The target was an alanine dehydrogenase/pyridine nucleotide transhydrogenase N-terminal domain-containing protein from bacteria.

Target sequence: MLIGVPKEIKNHEYRVGLAPASVREVAAQGHRVIVQTLAGEGIGATDEDYRAAGATITNDPAEAFSADMIVKVKEPQAPKACDAA

Starting antibody Fv, each chain numbered sequentially: VH: EVQLQESGPSLVKPSQTLSLTCSVTGDSITIDTWSWIRKFPGNKLEYMGYIDSDGDTFYHPSLKSRISITRDTSKNQYYLQLNSVTTEDTATYYCASEMVMVWGAGTTVTVSS VL: DIVLTQSPATLSVTPGDSVSLSCRASQSVDIFLHWYQQKSHESPRLLIKYASISMSGIPSRFSGSGSGTDFTLSINSVETEDFGMYFCQQDYDEVDTFGGGTKLEIK

Structure prediction before any mutation:
């Protein structure tokens, strides 16, 4: 299955759908992961961290959103925010 | 291929608890976010809530006092409980994955004495 | 909750006609708007995700456009299998909401 991790578009959103450790886990299960460039920036994860975990990096948001499964952060209802990576 | 199937009673009496099971095949429920959605007579859809990959839940505020969503990862199933039902809870209930965006076929529940 | 308003409620057409279905949001949902087809007693079928991305296996006559608050599903040259209900869904915030639907029926 192709998993897409977009960069979050909302102002002051620092979270990301999958951290590199989680990417490594799903890749070990045989899934492919595509991560939009700089998606992990808010948690200090670099594109190279994602590549090392087994992901492909894309500059094109449409490529990430075209995946079979899209792992993204939903806009929270206050104060139940922040249940993603 | 991820597939979802709802199961449970088709008739529940007022004031009782409605309990439904969603059986998931094709992938593990620990990877996606799993929701319950219902369609009322008249075709209005209401998002009820979810359980995420970490087991954390969100409930629509209008249901928060009556709803519980749980899972059993060993059975690859997740569950809806809706307490103190009334005839206004009569609907078709769907389970759905949020990240793959697949729905079950739905199960119709009638609340009647 | 974000209100999605679909119009028209019913669209009566002859096979071969081209049609547009509207979904308008009460506030911006950016691109987080999805289109489903649902026939009686079936699972909703995802046609278009994120406003404009067609799902695999969906005929090319279906296309989506829009962002923010105003979204359109277009069907070029309606075929007999296209008749049924169409609804939009937003998942921008934690409370998903749905449009009231457009019934596409044979004239």
């Amino acid at each position: 299955m192709l998993i897409g991790v977009p960069k979050e578009i909302k102002n002051h959103e620092y979270r990301v759908g999958l951290a590199p450790a989680s990417v490594r886990e799903v890749a070990a299960q045989g899934h492919r992961v595509i991560v939009q460039t700089l998606a992990g920036e808010g948690i200090g994860a670099t594109d190279e961290d994602y590549r090392a975990a087994g992901a492909t990096i894309t500059n094109d948001p449409a490529e990430a959103f075209s995946a079979d499964m899209i792992v993204k952060v939903k806009e929270p209802q206050a104060p139940k925010a922040c249940d993603a990576a | 291929e991820v597939q979802l199937q709802e199961s449970g009673p088709s008739l529940v009496k007022p004031s009782q608890t409605l309990s439904l099971t969603c059986s998931v095949t094709g992938d593990s429920i620990t990877i996606d976010t799993w929701s319950w959605i219902r369609k009322f007579p008249g075709n209005k859809l209401e998002y009820m809530g979810y359980i995420d990959s970490d087991g954390d839940t969100f409930y629509h505020p209008s249901l928060k006092s009556r709803i519980s969503i749980t899972r059993d990862t060993s059975k690859n199933q997740y569950y809806l409980q809706l307490n103190s039902v009334t005839t206004e809870d009569t609907a078709t209930y769907y389970c759905a994955s949020e990240m793959v965006m697949v729905w079950g076929a739905g199960t119709t529940v009638t609340v009647s004495s | 909750d974000i209100v999605l308003t679909q119009s028209p409620a019913t669209l009566s057409v002859t096979p071969g006609d081209s049609v547009s279905l509207s979904c308008r949001a009460s506030q911006s949902v950016d691109i987080f708007l999805h289109w489903y087809q649902q026939k009686s007693h079936e699972s909703p079928r995802l046609l278009i995700k994120y406003a404009s991305i067609s799902m695999s296996g969906i005929p090319s006559r279906f296309s989506g456009s829009g962002s923010g608050t105003d979204f359109t599903l277009s069907i070029n040259s309606v075929e007999t299998e296209d008749f049924g209900m169409y609804f939009c869904q937003q998942d921008y915030d934690e409370v998903d909401t749905f449009g009231g639907g457009t019934k596409l029926e044979i004239k």

All structures and outcomes here were computed, and none was tested experimentally.

## Mutant 1

H:Asp32, which touched the target's Met69, went to Trp (H: and L: mark antibody heavy and light chains; unprefixed residues are the target's). L:Lys49, which hydrogen-bonded to the Phe65 and Ala67 backbone and touched Ser66, went to Gln. The mutant was inferior by the score to the starting template. No reliable pose emerged; added bulk or weakened hydrogen bonds could have been responsible.

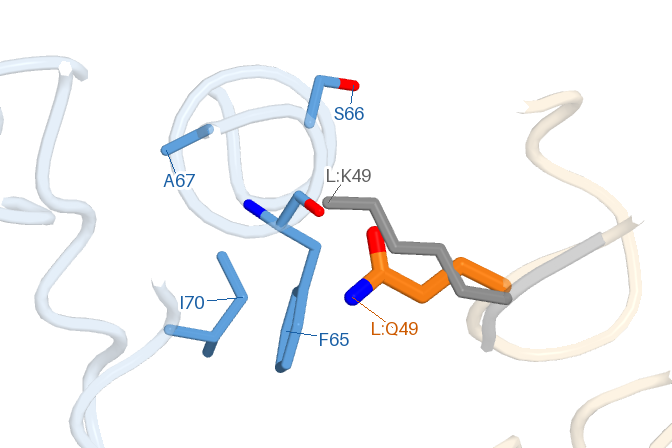
L:Lys49 to Gln overlaid near Phe65 and Ala67, with the old side chain gray, the new orange and the target blue. The close-ups each come from a single predicted structure, whose polar contacts are dashed; the text follows the consensus of the predictions, so the two can differ.

## Mutant 2

H:Tyr50, without steady contacts, went to His. L:Glu94, hydrogen-bonded to the Glu75 and Gln77 backbone and touching Pro76, went to Trp. The score was essentially unchanged. H:His50 stayed unengaged, while L:Trp94 lay against Glu75 and Pro76, perhaps trading hydrogen bonds for packing.

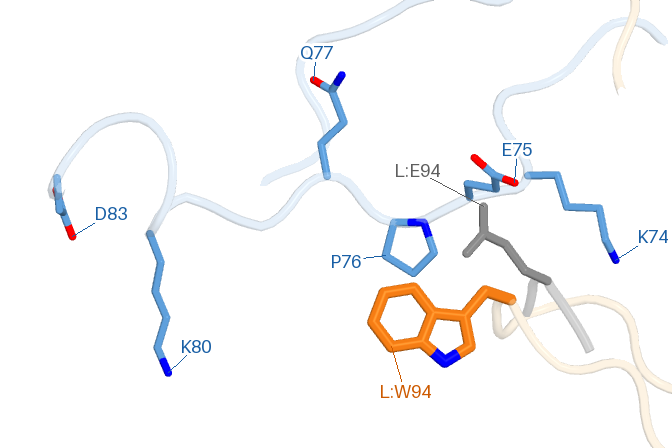
L:Glu94 to Trp beside Glu75, Pro76 and Gln77.

## Mutant 3

The edits were H:Val100 to Gly, at Met69, and L:Ile53 to Val, at Phe65 and Ser66. This pair scored as inferior. The pose became uncertain, plausibly because both edits removed nonpolar surface.

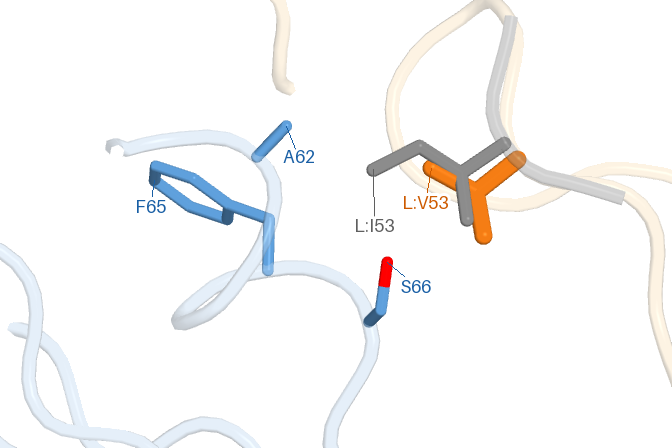
L:Ile53 to Val near Phe65 and Ser66.

## Mutant 4

H:Met99, which lay along the Met69–Val71 strand and shared a backbone hydrogen bond with Ile70, went to Tyr. L:Ile53, at Phe65 and Ser66, went to Thr. The score marked the mutant inferior. It could not be placed reliably, and either new hydroxyl may have suited its nonpolar surroundings poorly.

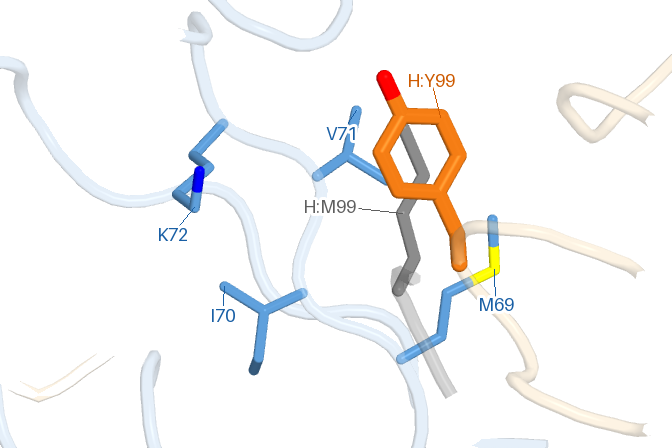
H:Met99 to Tyr along Met69, Ile70 and Val71.

## Mutant 5

The unengaged H:Tyr50 went to Phe, and L:Glu94, which held Glu75 through Gln77, went to Asp. Superior by the score, this mutant became the template. In a shifted pose, H:Phe50 met Lys74 and Pro76, and L:Asp94 bonded to the Glu75 backbone. H:Asp56 reached Pro76, while H:Thr57 and H:Tyr59 hydrogen-bonded to Gln77. Either edit could have enabled this closer fit.

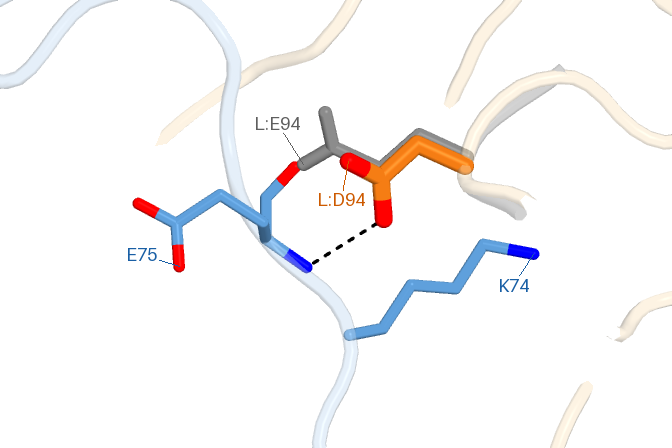
L:Glu94 to Asp near Lys74 and Glu75, with the old binder overlaid on the new pose.

## Mutant 6

H:Phe50, against Lys74 and Pro76, went back to Tyr, and L:Asp30, against Ile9, went to Leu. The result was far inferior by the score. With no dependable pose, the effects of the restored hydroxyl and the lost charge could not be separated.

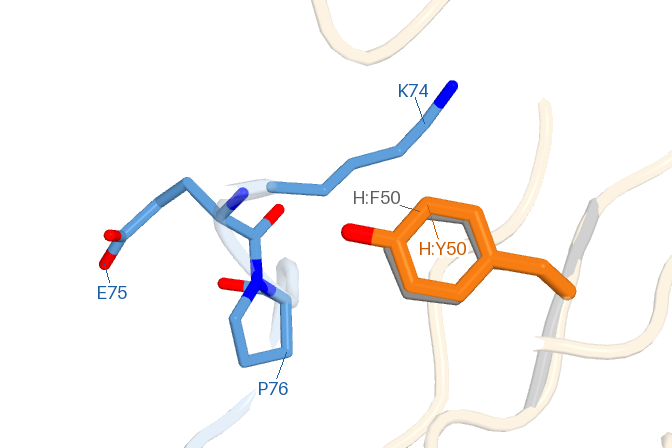
H:Phe50 to Tyr overlaid near Lys74 and Pro76.

## Mutant 7

H:Ile31, grazing Met69, went to Leu; H:Ile51, without steady contacts, to Gln; and L:Asp30, at Ile9, to Leu. By the score, this trio was far inferior. The pose was again unresolved, casting suspicion on the shared L:Leu30 without isolating it.

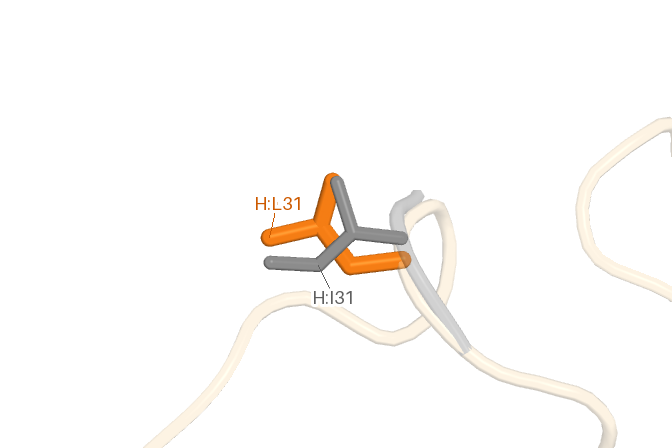
H:Ile31 to Leu, with no target residue close enough to draw.

## Mutant 8

L:Asp30, at Ile9, went to Gln. L:Phe32, touching Ile9, Phe65 and Lys72, went to Leu, and L:Tyr50, touching Phe65, Ile70 and Lys72, went to Trp. A far inferior score followed. No convincing pose remained, possibly because reshaping both rings spoiled the fit around Phe65 and Lys72.

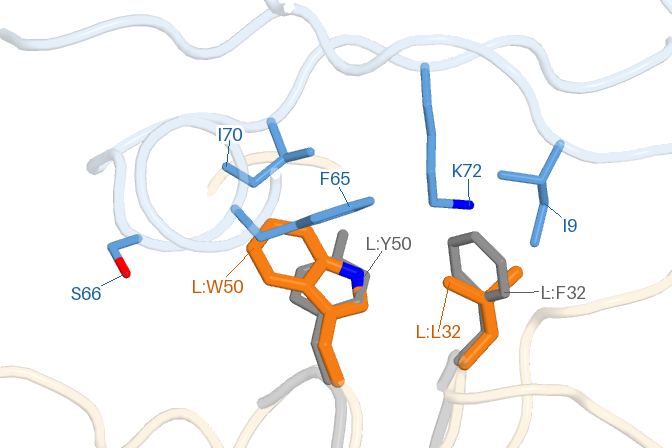
L:Tyr50 to Trp and L:Phe32 to Leu overlaid near Ile9, Phe65 and Lys72.

## Mutant 9

H:Thr57, backbone-bonded to Gln77, went to His, and L:Tyr92, which packed against and hydrogen-bonded to Lys10, went to Ala. The mutant scored level with the template. H:His57 kept the bond, which needed no particular side chain. L:Ala92 only brushed Lys10, a loss perhaps offset by a new hydrogen bond from H:Tyr47 to Lys74.

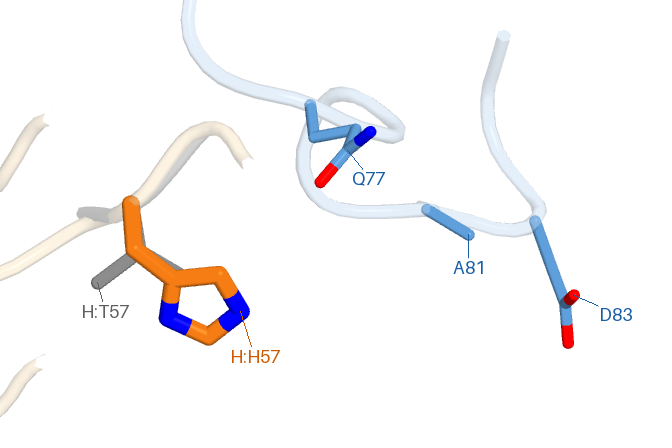
H:Thr57 to His beside Gln77.

## Mutant 10

H:Asp56, at Pro76, went to Thr, and H:Phe58, at Gln77, went to Tyr. The score hardly moved. H:Tyr58 retained Gln77, but the pose shifted, and H:Thr56 and H:Phe50 left Pro76. The hydrogen bonds of H:Thr57 and L:Asp94 also disappeared, suggesting these loop contacts were individually dispensable.

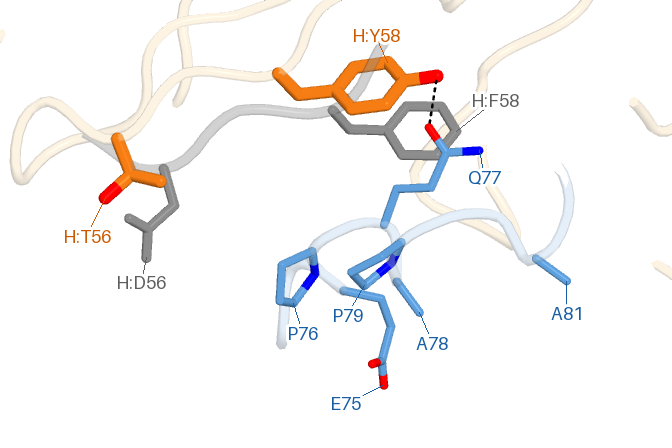
H:Phe58 to Tyr and H:Asp56 to Thr near Pro76 and Gln77.

## Mutant 11

H:Met99, on the Met69–Val71 strand, went to Leu, and L:Asp94, at Glu75, went back to Glu. This combination proved far inferior by the score. It lacked a trustworthy pose. Since L:Glu94 had been tolerated at the start, the shorter, branched H:Leu99 was the likelier cause.

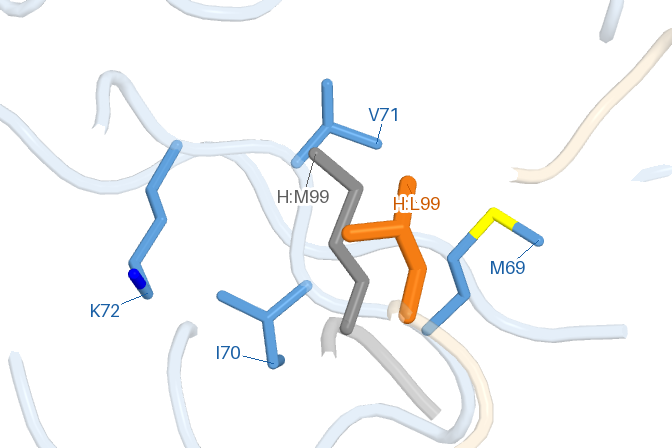
H:Met99 to Leu along Met69, Ile70 and Val71.

## Mutant 12

H:Ile29, without steady contacts, went to Leu, and H:Met99, on the Met69–Val71 strand, went to Phe. The score was far superior, and both edits entered the template. H:Leu29 nestled against Met1, Ile3, His31 and Met69. H:Phe99 kept the strand contacts and Ile70 bond while reaching Lys72, and H:Ile31 gained Leu18. Together the edits probably covered more hydrophobic surface, with a ring lacking the hydroxyl of the earlier H:Tyr99.

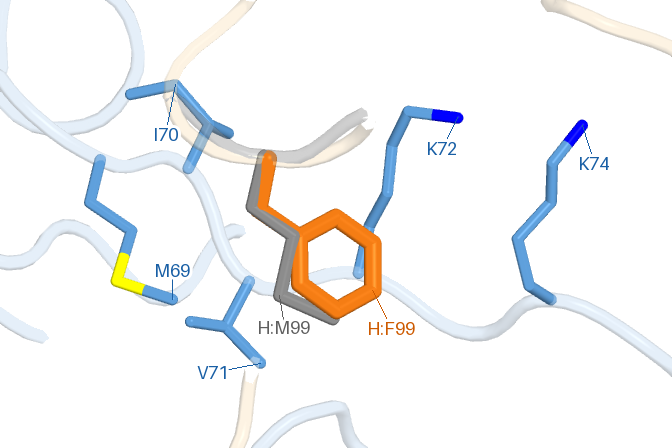
H:Met99 to Phe along Met69 through Lys72.

## Mutant 13

The unengaged H:Asp54 went to Glu; H:Val100, at Met69, to Ile; and L:Asp94, hydrogen-bonded to Lys74 and Glu75, to Glu. The mutant was superior by the score and replaced the template. H:Glu54 remained free, H:Ile100 added Met1, and L:Glu94 kept Lys74 while exchanging Glu75 for Pro76. L:Tyr50 gained Lys72. Extra packing may have outweighed H:Phe50 and H:Asp56 leaving Pro76, and H:Asp52 approaching the like-charged Glu75.

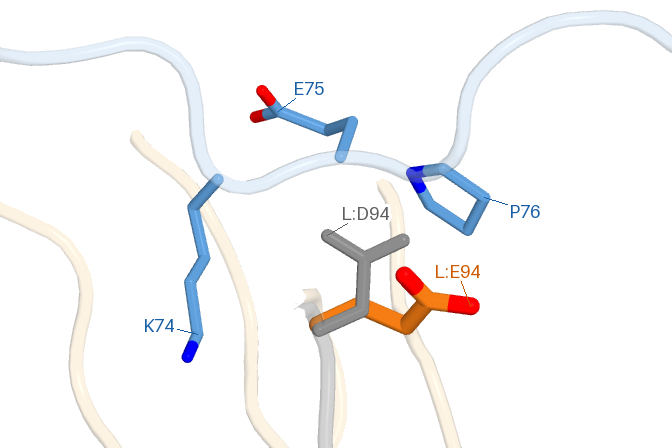
L:Asp94 to Glu beside Lys74, Glu75 and Pro76.

## Mutant 14

H:Thr33 went to Val and H:Asp56 to Gly; neither had steady contacts. H:Phe50, against Lys74 and Glu75, went to Tyr. These edits gave an inferior score. H:Val33 grazed Lys74, H:Gly56 stayed free, and H:Tyr50 kept only Lys74. H:Asp52 left Glu75 and H:Phe58 left Pro76, so the hydroxyl may have displaced this loop.

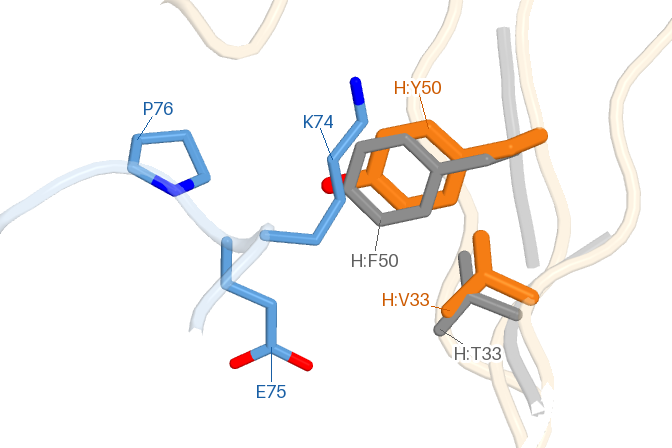
H:Phe50 to Tyr and H:Thr33 to Val near Lys74 and Glu75.

## Mutant 15

The unengaged H:Asp56 went to Gly, and L:Tyr92, at Lys10, went to Phe. The score showed no real difference. H:Gly56 made no steady contact, while L:Phe92 kept its hold on Lys10 and added Ile9. The hydroxyl at L:92 seemed unnecessary.

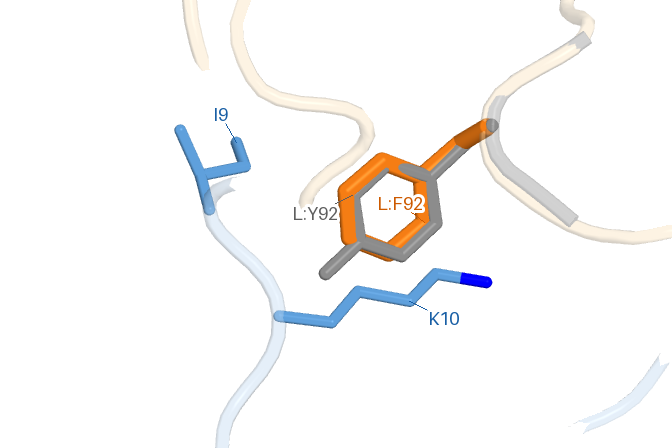
L:Tyr92 to Phe beside Ile9 and Lys10.

## Mutant 16

H:Thr33 to Val and H:Asp56 to Gly altered two residues lacking steady contacts. Mutant and template scored about equally. H:Val33 and H:Phe99 both gained Lys74, to no evident benefit. Mutant 14 differed only by H:Tyr50, which isolated that edit as its liability.

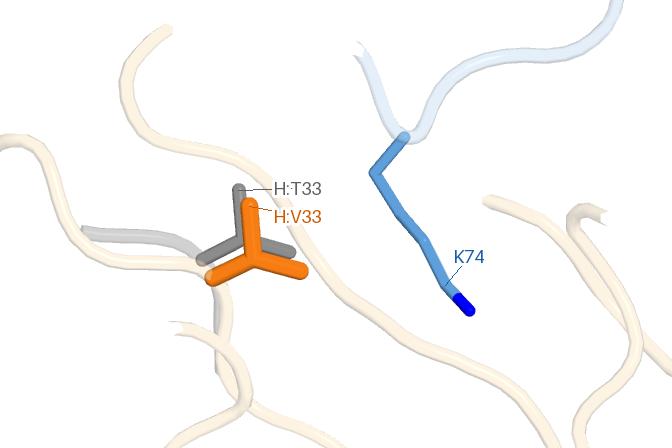
H:Thr33 to Val beside Lys74.

## Mutant 17

H:Thr33 went to Val and H:Trp34 to Phe, neither having steady contacts. L:Phe32, touching Ile9, Phe65 and Lys72, went to Tyr. The mutant came out inferior by the score. H:Val33 met Lys74, but L:Tyr32 lost Phe65, and H:Leu29 lost Ile3, His31 and Met69. H:Phe34, still off the target, may have supported the H:Leu29 loop less well.

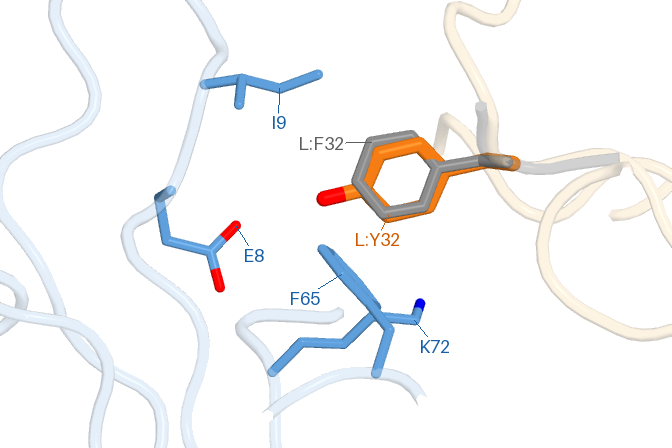
L:Phe32 to Tyr near Ile9, Phe65 and Lys72.

## Mutant 18

H:Phe50, against Lys74 and Glu75, went to Tyr, and L:Tyr92, at Lys10, went to Phe. The score placed this mutant far below the template. L:Phe92 retained Lys10, but H:Tyr50 and H:Asp52 lost Glu75, H:Phe58 lost Pro76, and L:Tyr50 lost Lys72. Because L:Phe92 had been tolerated before, H:Tyr50 was again the probable cause.

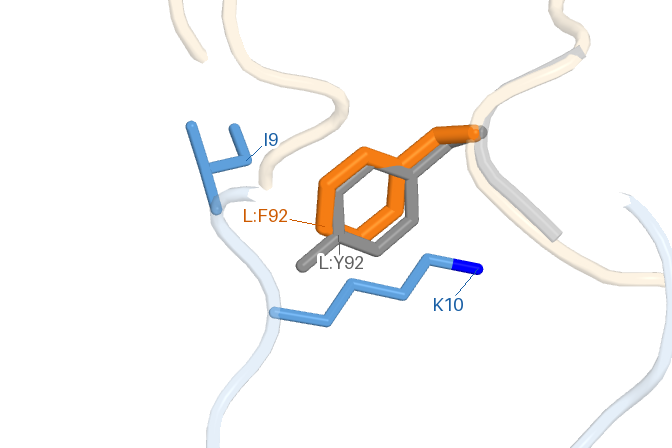
L:Tyr92 to Phe near Ile9 and Lys10.

## The final design

Mutant 13 was the best overall, far superior to the start by the score and with a confidently predicted interface. It carried H:Ile29 to Leu, H:Tyr50 to Phe, H:Asp54 to Glu, H:Met99 to Phe and H:Val100 to Ile, with L:Glu94 restored.

Final sequence: VH: EVQLQESGPSLVKPSQTLSLTCSVTGDSLTIDTWSWIRKFPGNKLEYMGFIDSEGDTFYHPSLKSRISITRDTSKNQYYLQLNSVTTEDTATYYCASEFIMVWGAGTTVTVSS VL: DIVLTQSPATLSVTPGDSVSLSCRASQSVDIFLHWYQQKSHESPRLLIKYASISMSGIPSRFSGSGSGTDFTLSINSVETEDFGMYFCQQDYDEVDTFGGGTKLEIK

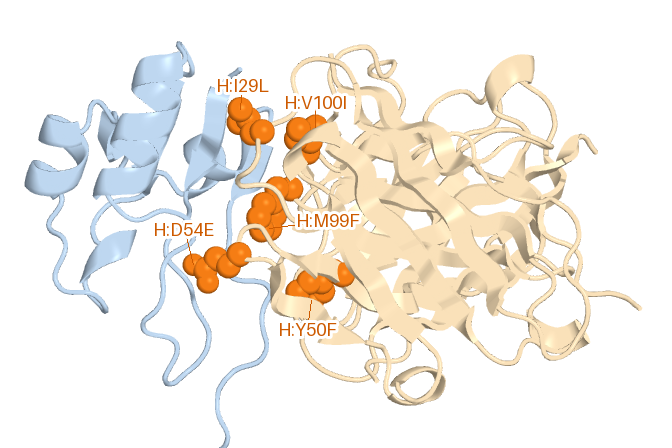
The final complex, with the target pale blue, the binder pale orange and side chains differing from the start as orange spheres.

The predictions favored nonpolar cover around Met1, Ile3 and the Met69–Val71 strand, supplied by H:Leu29, H:Ile100 and H:Phe99, whose backbone also bonded to Ile70. They preferred Phe over Tyr at H:50, beside Lys74. Every template kept L:Phe32, L:Tyr50 and L:Ile53 around Phe65, L:Lys49 at the nearby backbone, and acidic partners for the lysines: L:Asp91 for Lys72, and H:Glu98 and L:Asp96 for Lys74, though these salt bridges were never edited.

H:56, H:57, L:92 and L:94 appeared tolerant. The predictions disfavored mutants with Leu or Tyr at H:99, Gly at H:100, a smaller L:53, or replacements of L:Asp30, L:Phe32 or L:Lys49, although each of these came alongside other edits.